# Mutating a minibinder against an S1 motif protein

The target is an S1 motif domain-containing protein from Acetobacteraceae, possibly just one domain of it. Its binding site combines strands and loops with a few helical residues.

Target sequence: MRASSRSPDLFRVTVLGMRPSPQRDQGFAEYRDAERRAKEDTRRTICAHDIYLGTRLVATVTASSFAGKISVDMTAFGSRFA

The binder is a helical miniprotein of 84 residues, starting as: MDEEEELAERMERISRIILEDEELRELYLKVWRSVANALKEAKEKYGPSEDGYDDFMEVRRKIIREQAESLEEILEEYRKKKAA

Here is the predicted structure of the unmutated complex.
């Protein structure tokens, strides 16, 4: 039995379309923290962001206006973490 | 190398330039709203099932490419205007 299996996948936030990278992107153990970061980044830039768990897309976060309304659109896979 | 990654980096760079120019902000928001709508429609077509994930990701790649092309066109027109 291997204990190191706890190190595998973390939630990571990327700009829409970029694949997550452990070297570039901070890992979050909890979806909620990744979602908060993605919302903050999207509000600041208006650029959409993806949330990944490992290599699987969990959600995409988009801005509907510069006034800061933010939508989170989860994939079927990602809905298990809501 | 990875074409998706190149496109995403290009889009981020373009977005920074456009966001600094108030004249282009409305067009930029319009492109992003169009993208958000298209992504939502793609998700609805492939349903809540994980079986549709690969198809959704394929359609998503096309949408992102089209967005990048639209932003490049806007930026090119802006550069011409500013240079004149």
């Amino acid at each position: 039995m291997r204990a190191s299996s706890r190190s595998p996948d973390l939630f990571r936030v990327t700009v829409l379309g970029m694949r997550p990278s452990p070297q570039r992107d901070q890992g979050f153990a909890e979806y909620r923290d990744a979602e908060r970061r993605a919302k903050e980044d999207t509000r600041r830039t208006i650029c959409a962001h993806d949330i990944y768990l490992g290599t699987r897309l969990v959600a995409t976060v988009t801005a509907s206006s510069f006034a800061g309304k933010i939508s989170v659109d989860m994939t079927a896979f990602g809905s298990r973490f809501a | 190398m990875d074409e998706e990654e190149e496109l995403a980096e290009r889009m981020e760079r373009i977005s920074r330039i456009i966001l600094e120019d108030e004249e282009l902000r409305e067009l930029y928001l319009k492109v992003w709203r169009s993208v958000a709508n298209a992504l939502k429609e793609a998700k609805e077509k492939y349903g809540p099932s994980e079986d549709g994930y690969d198809d959704f990701m394929e359609v998503r790649r096309k949408i992102i490419r089209e967005q990048a092309e639209s932003l490049e066109e806007i930026l090119e027109e802006y550069r011409k205007k500013k240079a004149a």

All structures and binding effects here are computed, with nothing measured in a laboratory. Each mutant is made from, and compared with, the best design so far, called the working design.

## 1. Positions 36 and 57

How would A to M at position 36 and M to Y at position 57 change binding? The binder's A36 rests on target T62, and its M57 on target L57.

They would weaken it greatly, the model predicts. No reliable bound structure emerges. Either larger side chain might crowd the interface.

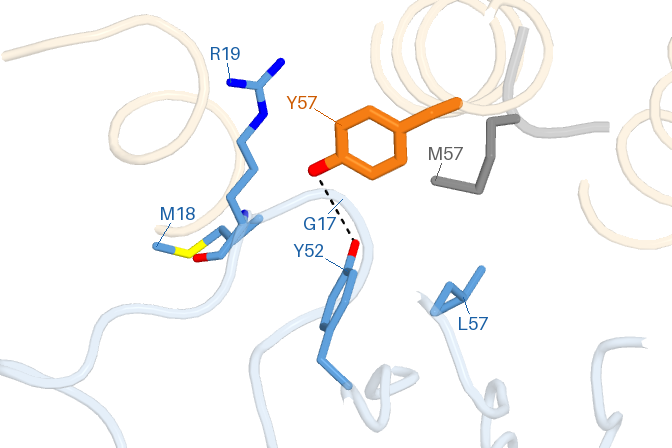
M to Y at position 57 near target Y52 and L57, with the old side chain gray, the new one orange and target residues blue. The close-ups each come from a single predicted structure, whose polar contacts are dashed; the text goes by what most predictions agree on, which may be fewer bonds.

## 2. Positions 25 and 56

Do R to K at position 25 and F to M at position 56 leave binding intact? R25 lies against target F66, while F56 grazes target L57 and T75.

Yes, predicted binding is essentially untouched. K25 has no lasting contact, and M56 grazes the same pair. Preserving positive charge and hydrophobicity may suffice here.

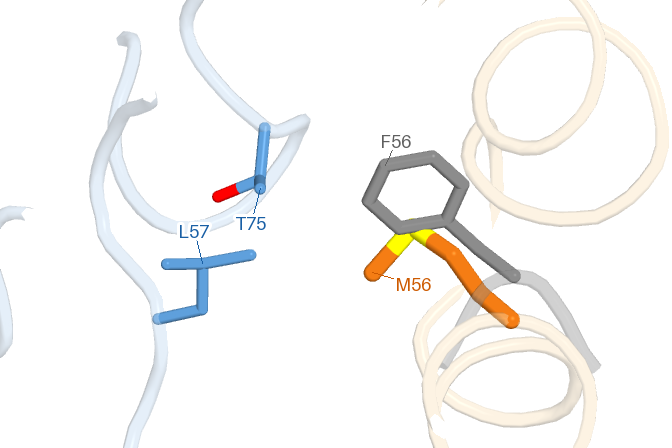
F to M at position 56, beside target L57 and T75.

## 3. Positions 5 and 28

How do E to Y at position 5 and Y to I at position 28 alter the interaction? E5 forms a salt bridge with target R19, and Y28 leans on target I46.

The modelled interaction is about as strong as before. Y5 settles on target M18, while I28 only brushes I46. The new packing may offset the losses.

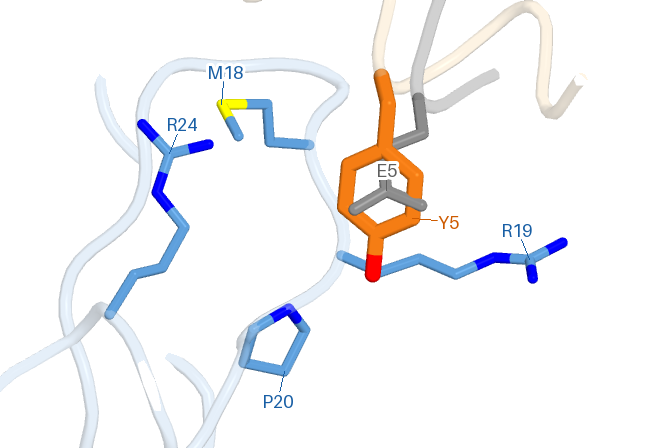
E to Y at position 5, near target M18 and R19.

## 4. Positions 9 and 28

Do E to M at position 9 and Y to F at position 28 strengthen the binder's hold? E9 touches target M18, and Y28 target I46.

No, predicted binding stays roughly level. Neither replacement keeps a steady contact, and binder E5 loses its salt bridge. A new hydrogen bond from binder R33 to the backbone of target S64 may compensate.

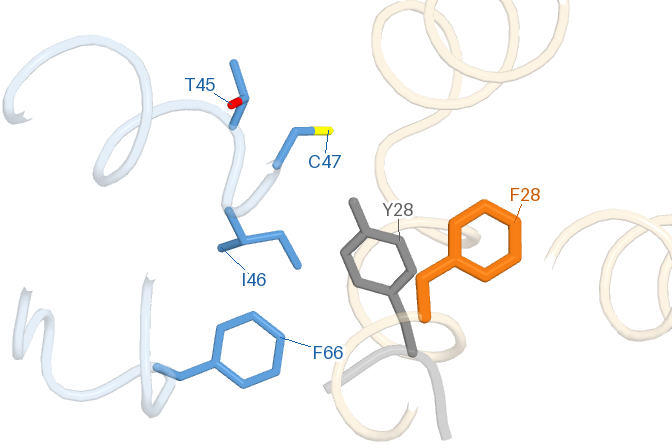
Y to F at position 28, near target I46 and F66.

## 5. Positions 5 and 8

How would E to Y at position 5 and A to E at position 8 change binding? E5 pairs with target R19, and A8 sits against target M18.

They are predicted to strengthen it, and this mutant becomes the working design. Y5 hardly reaches R19, but E8 packs against M18 and R19, forming both a salt bridge and a backbone hydrogen bond with R19. Binder M11 gains target L16 and G17, and binder I18 gains target C47. The acid seems better placed at position 8, although neither mutation is tested alone.

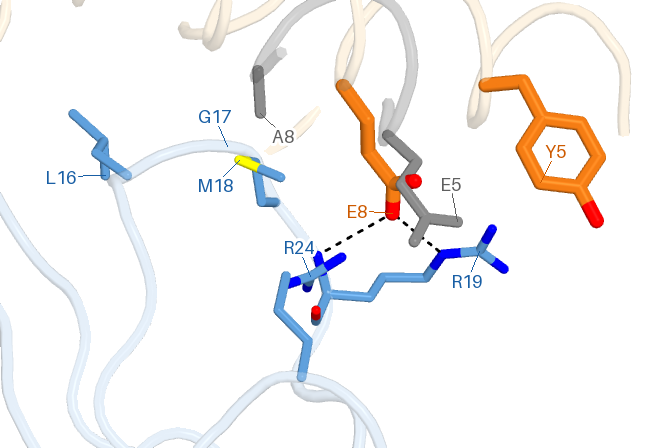
A to E at position 8 and E to Y at position 5, near target M18 and R19.

## 6. Positions 22 and 29

Do E to K at position 22 and L to N at position 29 leave binding intact? E22 skims target F66, while L29 nestles against target I46, A63 and S65.

No, they impair predicted binding. K22 makes no steady contact, and N29 keeps only I46. A polar amide probably suits this largely nonpolar patch poorly, though the charge reversal could contribute.

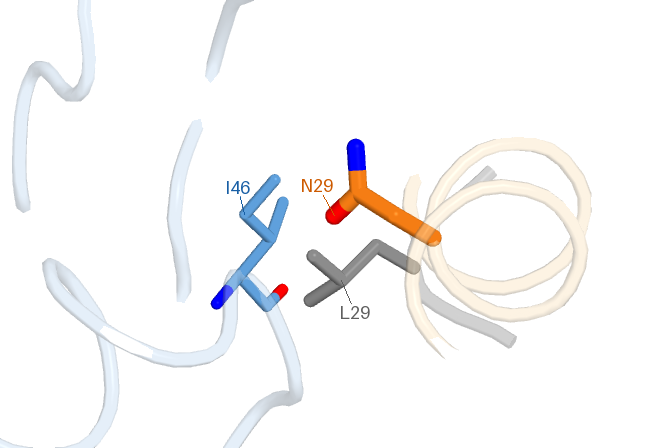
L to N at position 29 beside target I46, with the old binder laid onto the new pose.

## 7. Positions 29 and 57

How do L to D at position 29 and M to Y at position 57 alter the interaction? L29 covers target I46, A63 and S65, and M57 meets target L57.

The computed interaction is sharply diminished, with no dependable pose. Burying a charge against I46 is likely costly, but Y57 also appeared in mutant 1 and could be responsible.

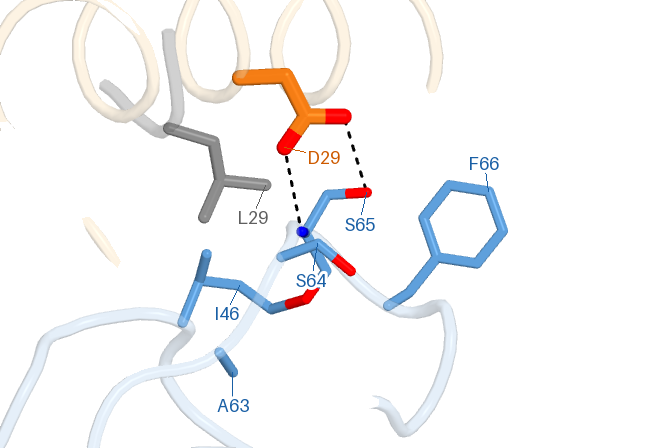
L to D at position 29, near target I46, A63 and S65.

## 8. Positions 11 and 28

Do M to W at position 11 and Y to V at position 28 strengthen the hold? M11 lies on target L16 and G17. Y28 now touches target I46 and C47 and hydrogen-bonds to the backbone of target A48.

No, modelled binding gets weaker. W11 shifts to target V15, and V28 retains just I46. The bulky ring may fit poorly, and valine cannot supply tyrosine's hydrogen bond.

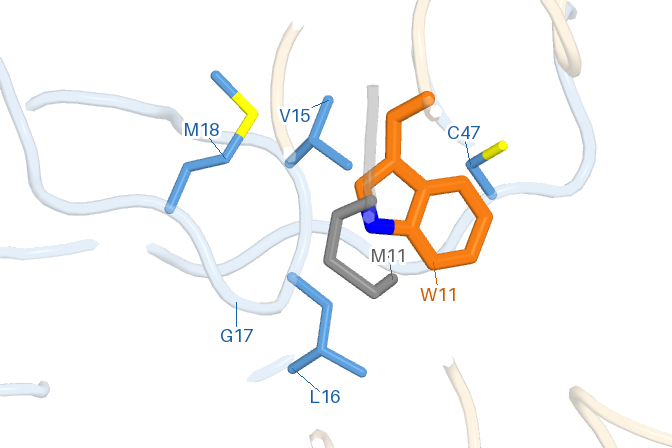
M to W at position 11, near target V15, L16 and G17.

## 9. Positions 7 and 8

How would L to F at position 7 and E to M at position 8 change binding? L7 brushes target G17, while E8 packs on target M18 and bonds with target R19.

They would be expected to weaken it. F7 skims target L16, M8 keeps only M18, and binder M11 and I18 lose their packing. Removing the acid plausibly loosens the first helix.

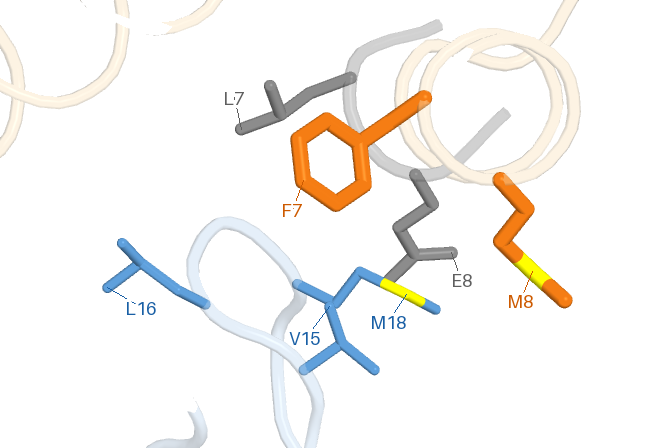
E to M at position 8 and L to F at position 7 near target L16 and M18, with the old binder laid onto the new pose.

## 10. Position 56

Does F to Q at position 56 leave binding intact? F56 makes only glancing contact with target L57 and T75.

No, predicted binding suffers severely, and no trustworthy pose remains. Such light contacts do not explain this. Since methionine was tolerated, a hydrophobic residue here may support the binder's own fold.

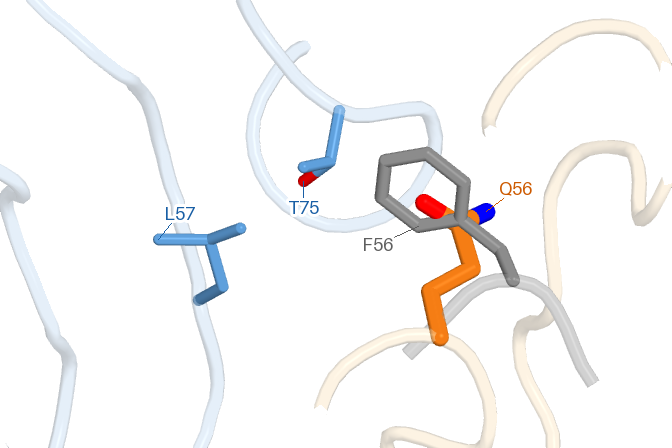
F to Q at position 56, beside target L57 and T75.

## 11. Position 53

How does Y to M at position 53 alter the interaction? Y53 packs against target R56 and L57 and hydrogen-bonds to the L57 backbone.

The predicted interaction is greatly diminished. M53 touches target T75 instead, and binder K43 loses its salt bridge with target D73. Tyrosine's flat ring and hydroxyl probably anchor the third helix in a way methionine cannot.

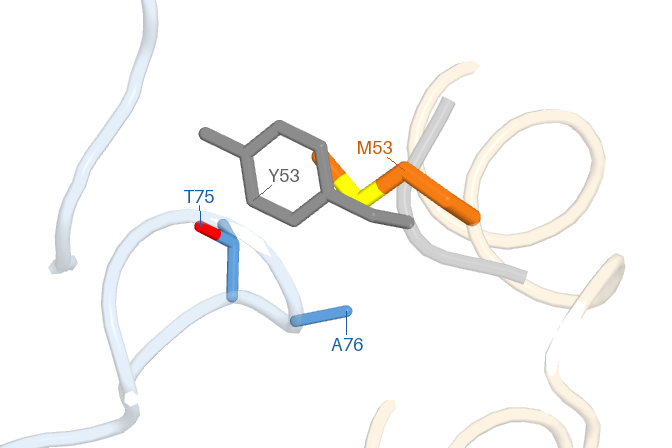
Y to M at position 53 near target T75 and A76, with the old binder laid onto the new pose.

## 12. Positions 8 and 53

Do E to A at position 8 and Y to A at position 53 strengthen the hold? E8 engages target M18 and R19, and Y53 target R56 and L57.

No, computed binding is far weaker, without a credible pose. Alanine removes both sets of polar bonds. The starting design docked with A8, so losing Y53 is the likelier cause.

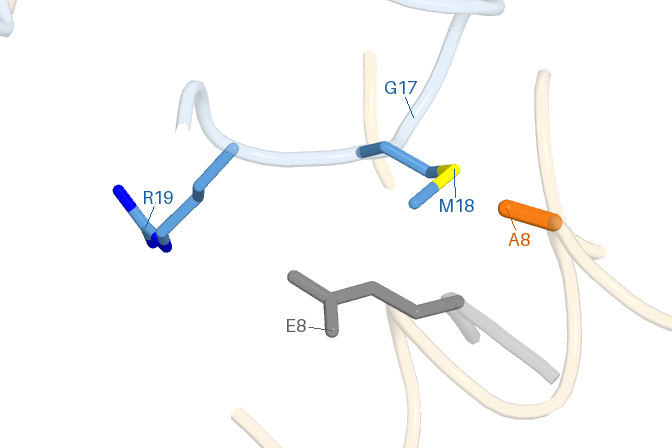
E to A at position 8, near target M18 and R19.

## 13. Position 36

How would A to M at position 36 change binding? In the working design, A36 has no steady target contact.

It would strengthen predicted binding, and the mutation is carried forward. M36 reaches target L16 and T62, apparently filling space that alanine leaves empty. This points to Y57 as the trouble in mutant 1, although the background differs.

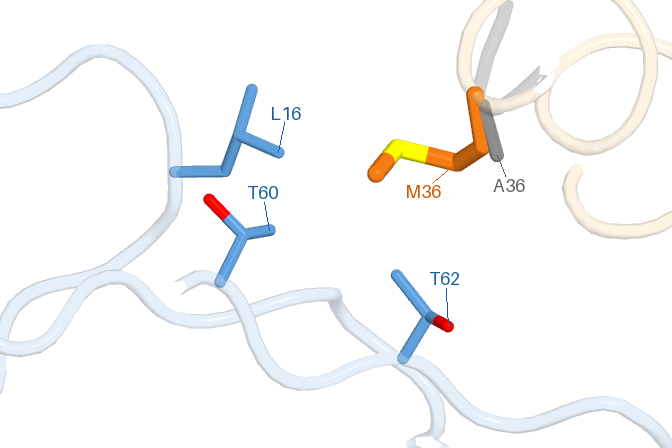
A to M at position 36, near target L16, T60 and T62.

## 14. Positions 11 and 54

Do M to Q at position 11 and D to E at position 54 leave binding intact? M11 rests on target L16 and G17, while D54 has no lasting contact.

No, modelled binding is impaired. Q11 trades packing for a hydrogen bond to the L16 backbone, E54 stays unengaged, and binder Y28 loses its bond to target A48. Hydrophobic packing seems the more valuable contact at position 11.

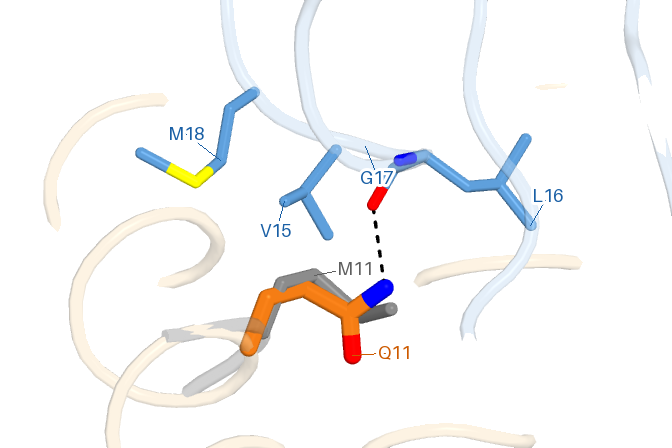
M to Q at position 11, near target L16 and G17.

## 15. Positions 53 and 60

How do Y to W at position 53 and R to P at position 60 alter the interaction? Y53 grips target R56 and L57. R60 forms a salt bridge with target D50, hydrogen-bonds to target T60 and touches L57.

The predicted interaction is drastically diminished, with no convincing pose. Tryptophan lacks the hydroxyl, while proline removes the charge and may disrupt the helix. Either could be responsible.

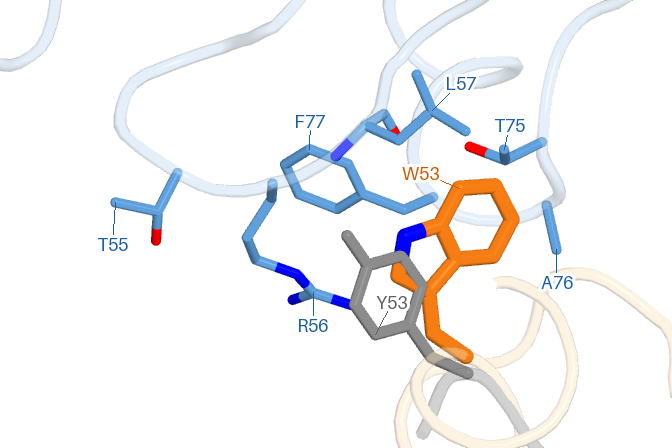
Y to W at position 53 near target R56 and L57, with the mutant laid onto the earlier pose.

## 16. Positions 4 and 57

Do E to M at position 4 and M to R at position 57 strengthen the hold? E4 forms a salt bridge with target R19, and M57 lies against target L57.

No, expected binding becomes much weaker, and the pose is uncertain. One mutation removes a charge pair, and the other puts a charge beside a leucine. Every replacement of M57 has fared badly, though always alongside another mutation.

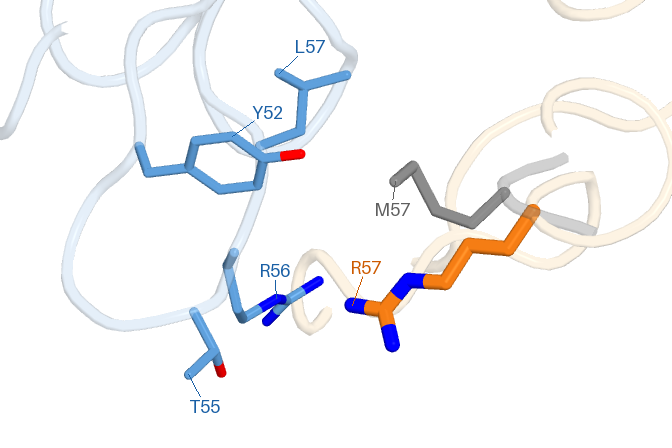
M to R at position 57 near target R56 and L57, with the mutant laid onto the earlier pose.

## 17. Position 25

How would R to L at position 25 change binding? R25 currently leans on target I46.

It would weaken it substantially, according to the prediction. L25 still touches I46, but binder M11 loses target L16 and binder Y28 loses its hydrogen bond. The local contacts do not explain so large a drop. Lysine was tolerated earlier, so a long, positive side chain may matter.

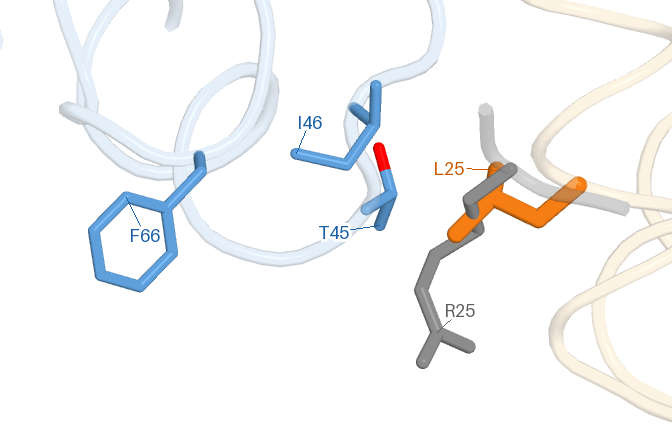
R to L at position 25, near target I46 and F66.

## 18. Positions 5 and 32

Do Y to E at position 5 and W to L at position 32 leave binding intact? Y5 grazes target R19, and W32 sits on target L16.

Yes, they improve predicted binding, and both are kept. The restored E5 still only grazes R19, while L32 packs against target A48 and T62. The smaller leucine may fit this surface better, though its effect is not isolated.

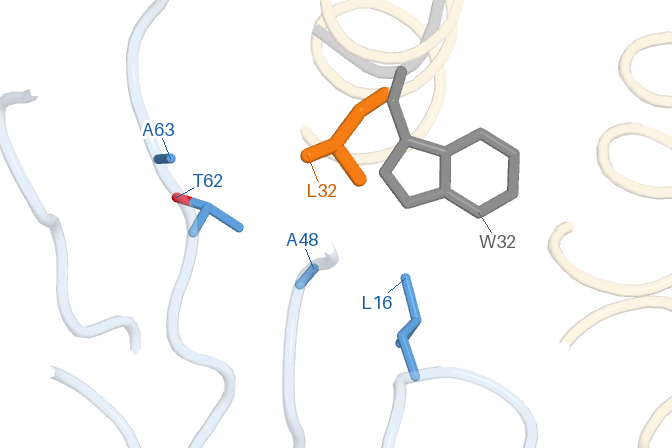
W to L at position 32, near target L16, A48 and T62.

## What does this target want from a binder?

Mutant 18 is the best design overall, predicted to bind far better than the start. It retains A to E at position 8, W to L at position 32 and A to M at position 36.

Its sequence is: MDEEEELEERMERISRIILEDEELRELYLKVLRSVMNALKEAKEKYGPSEDGYDDFMEVRRKIIREQAESLEEILEEYRKKKAA

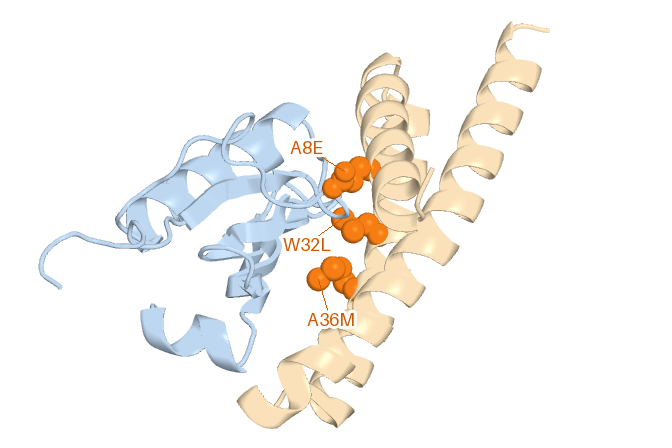
The final complex, with the target pale blue, the binder pale orange and side chains that differ from the start as orange spheres.

On the binder's first helix, the predictions favor an acid at position 8 facing target R19 and methionine at 11 against target L16 and G17. On the second, they favor a positive residue at 25, Y28 bonding to target A48, and flexible hydrophobic side chains at 29, 32 and 36 covering target I46, A48, T60 and T62.

On the third, they favor Y53 and M57 against target L57, with a hydrophobic residue at 56. Binder K43, E50 and R60 pair with target D73, R80 and D50, although none is tested alone.

The predictions most clearly disfavor losing Y53, glutamine at 56 and leucine at 25. Paired mutations also warn against polar residues at 11 or 29, tryptophan at 11, tyrosine or arginine at 57, and proline at 60.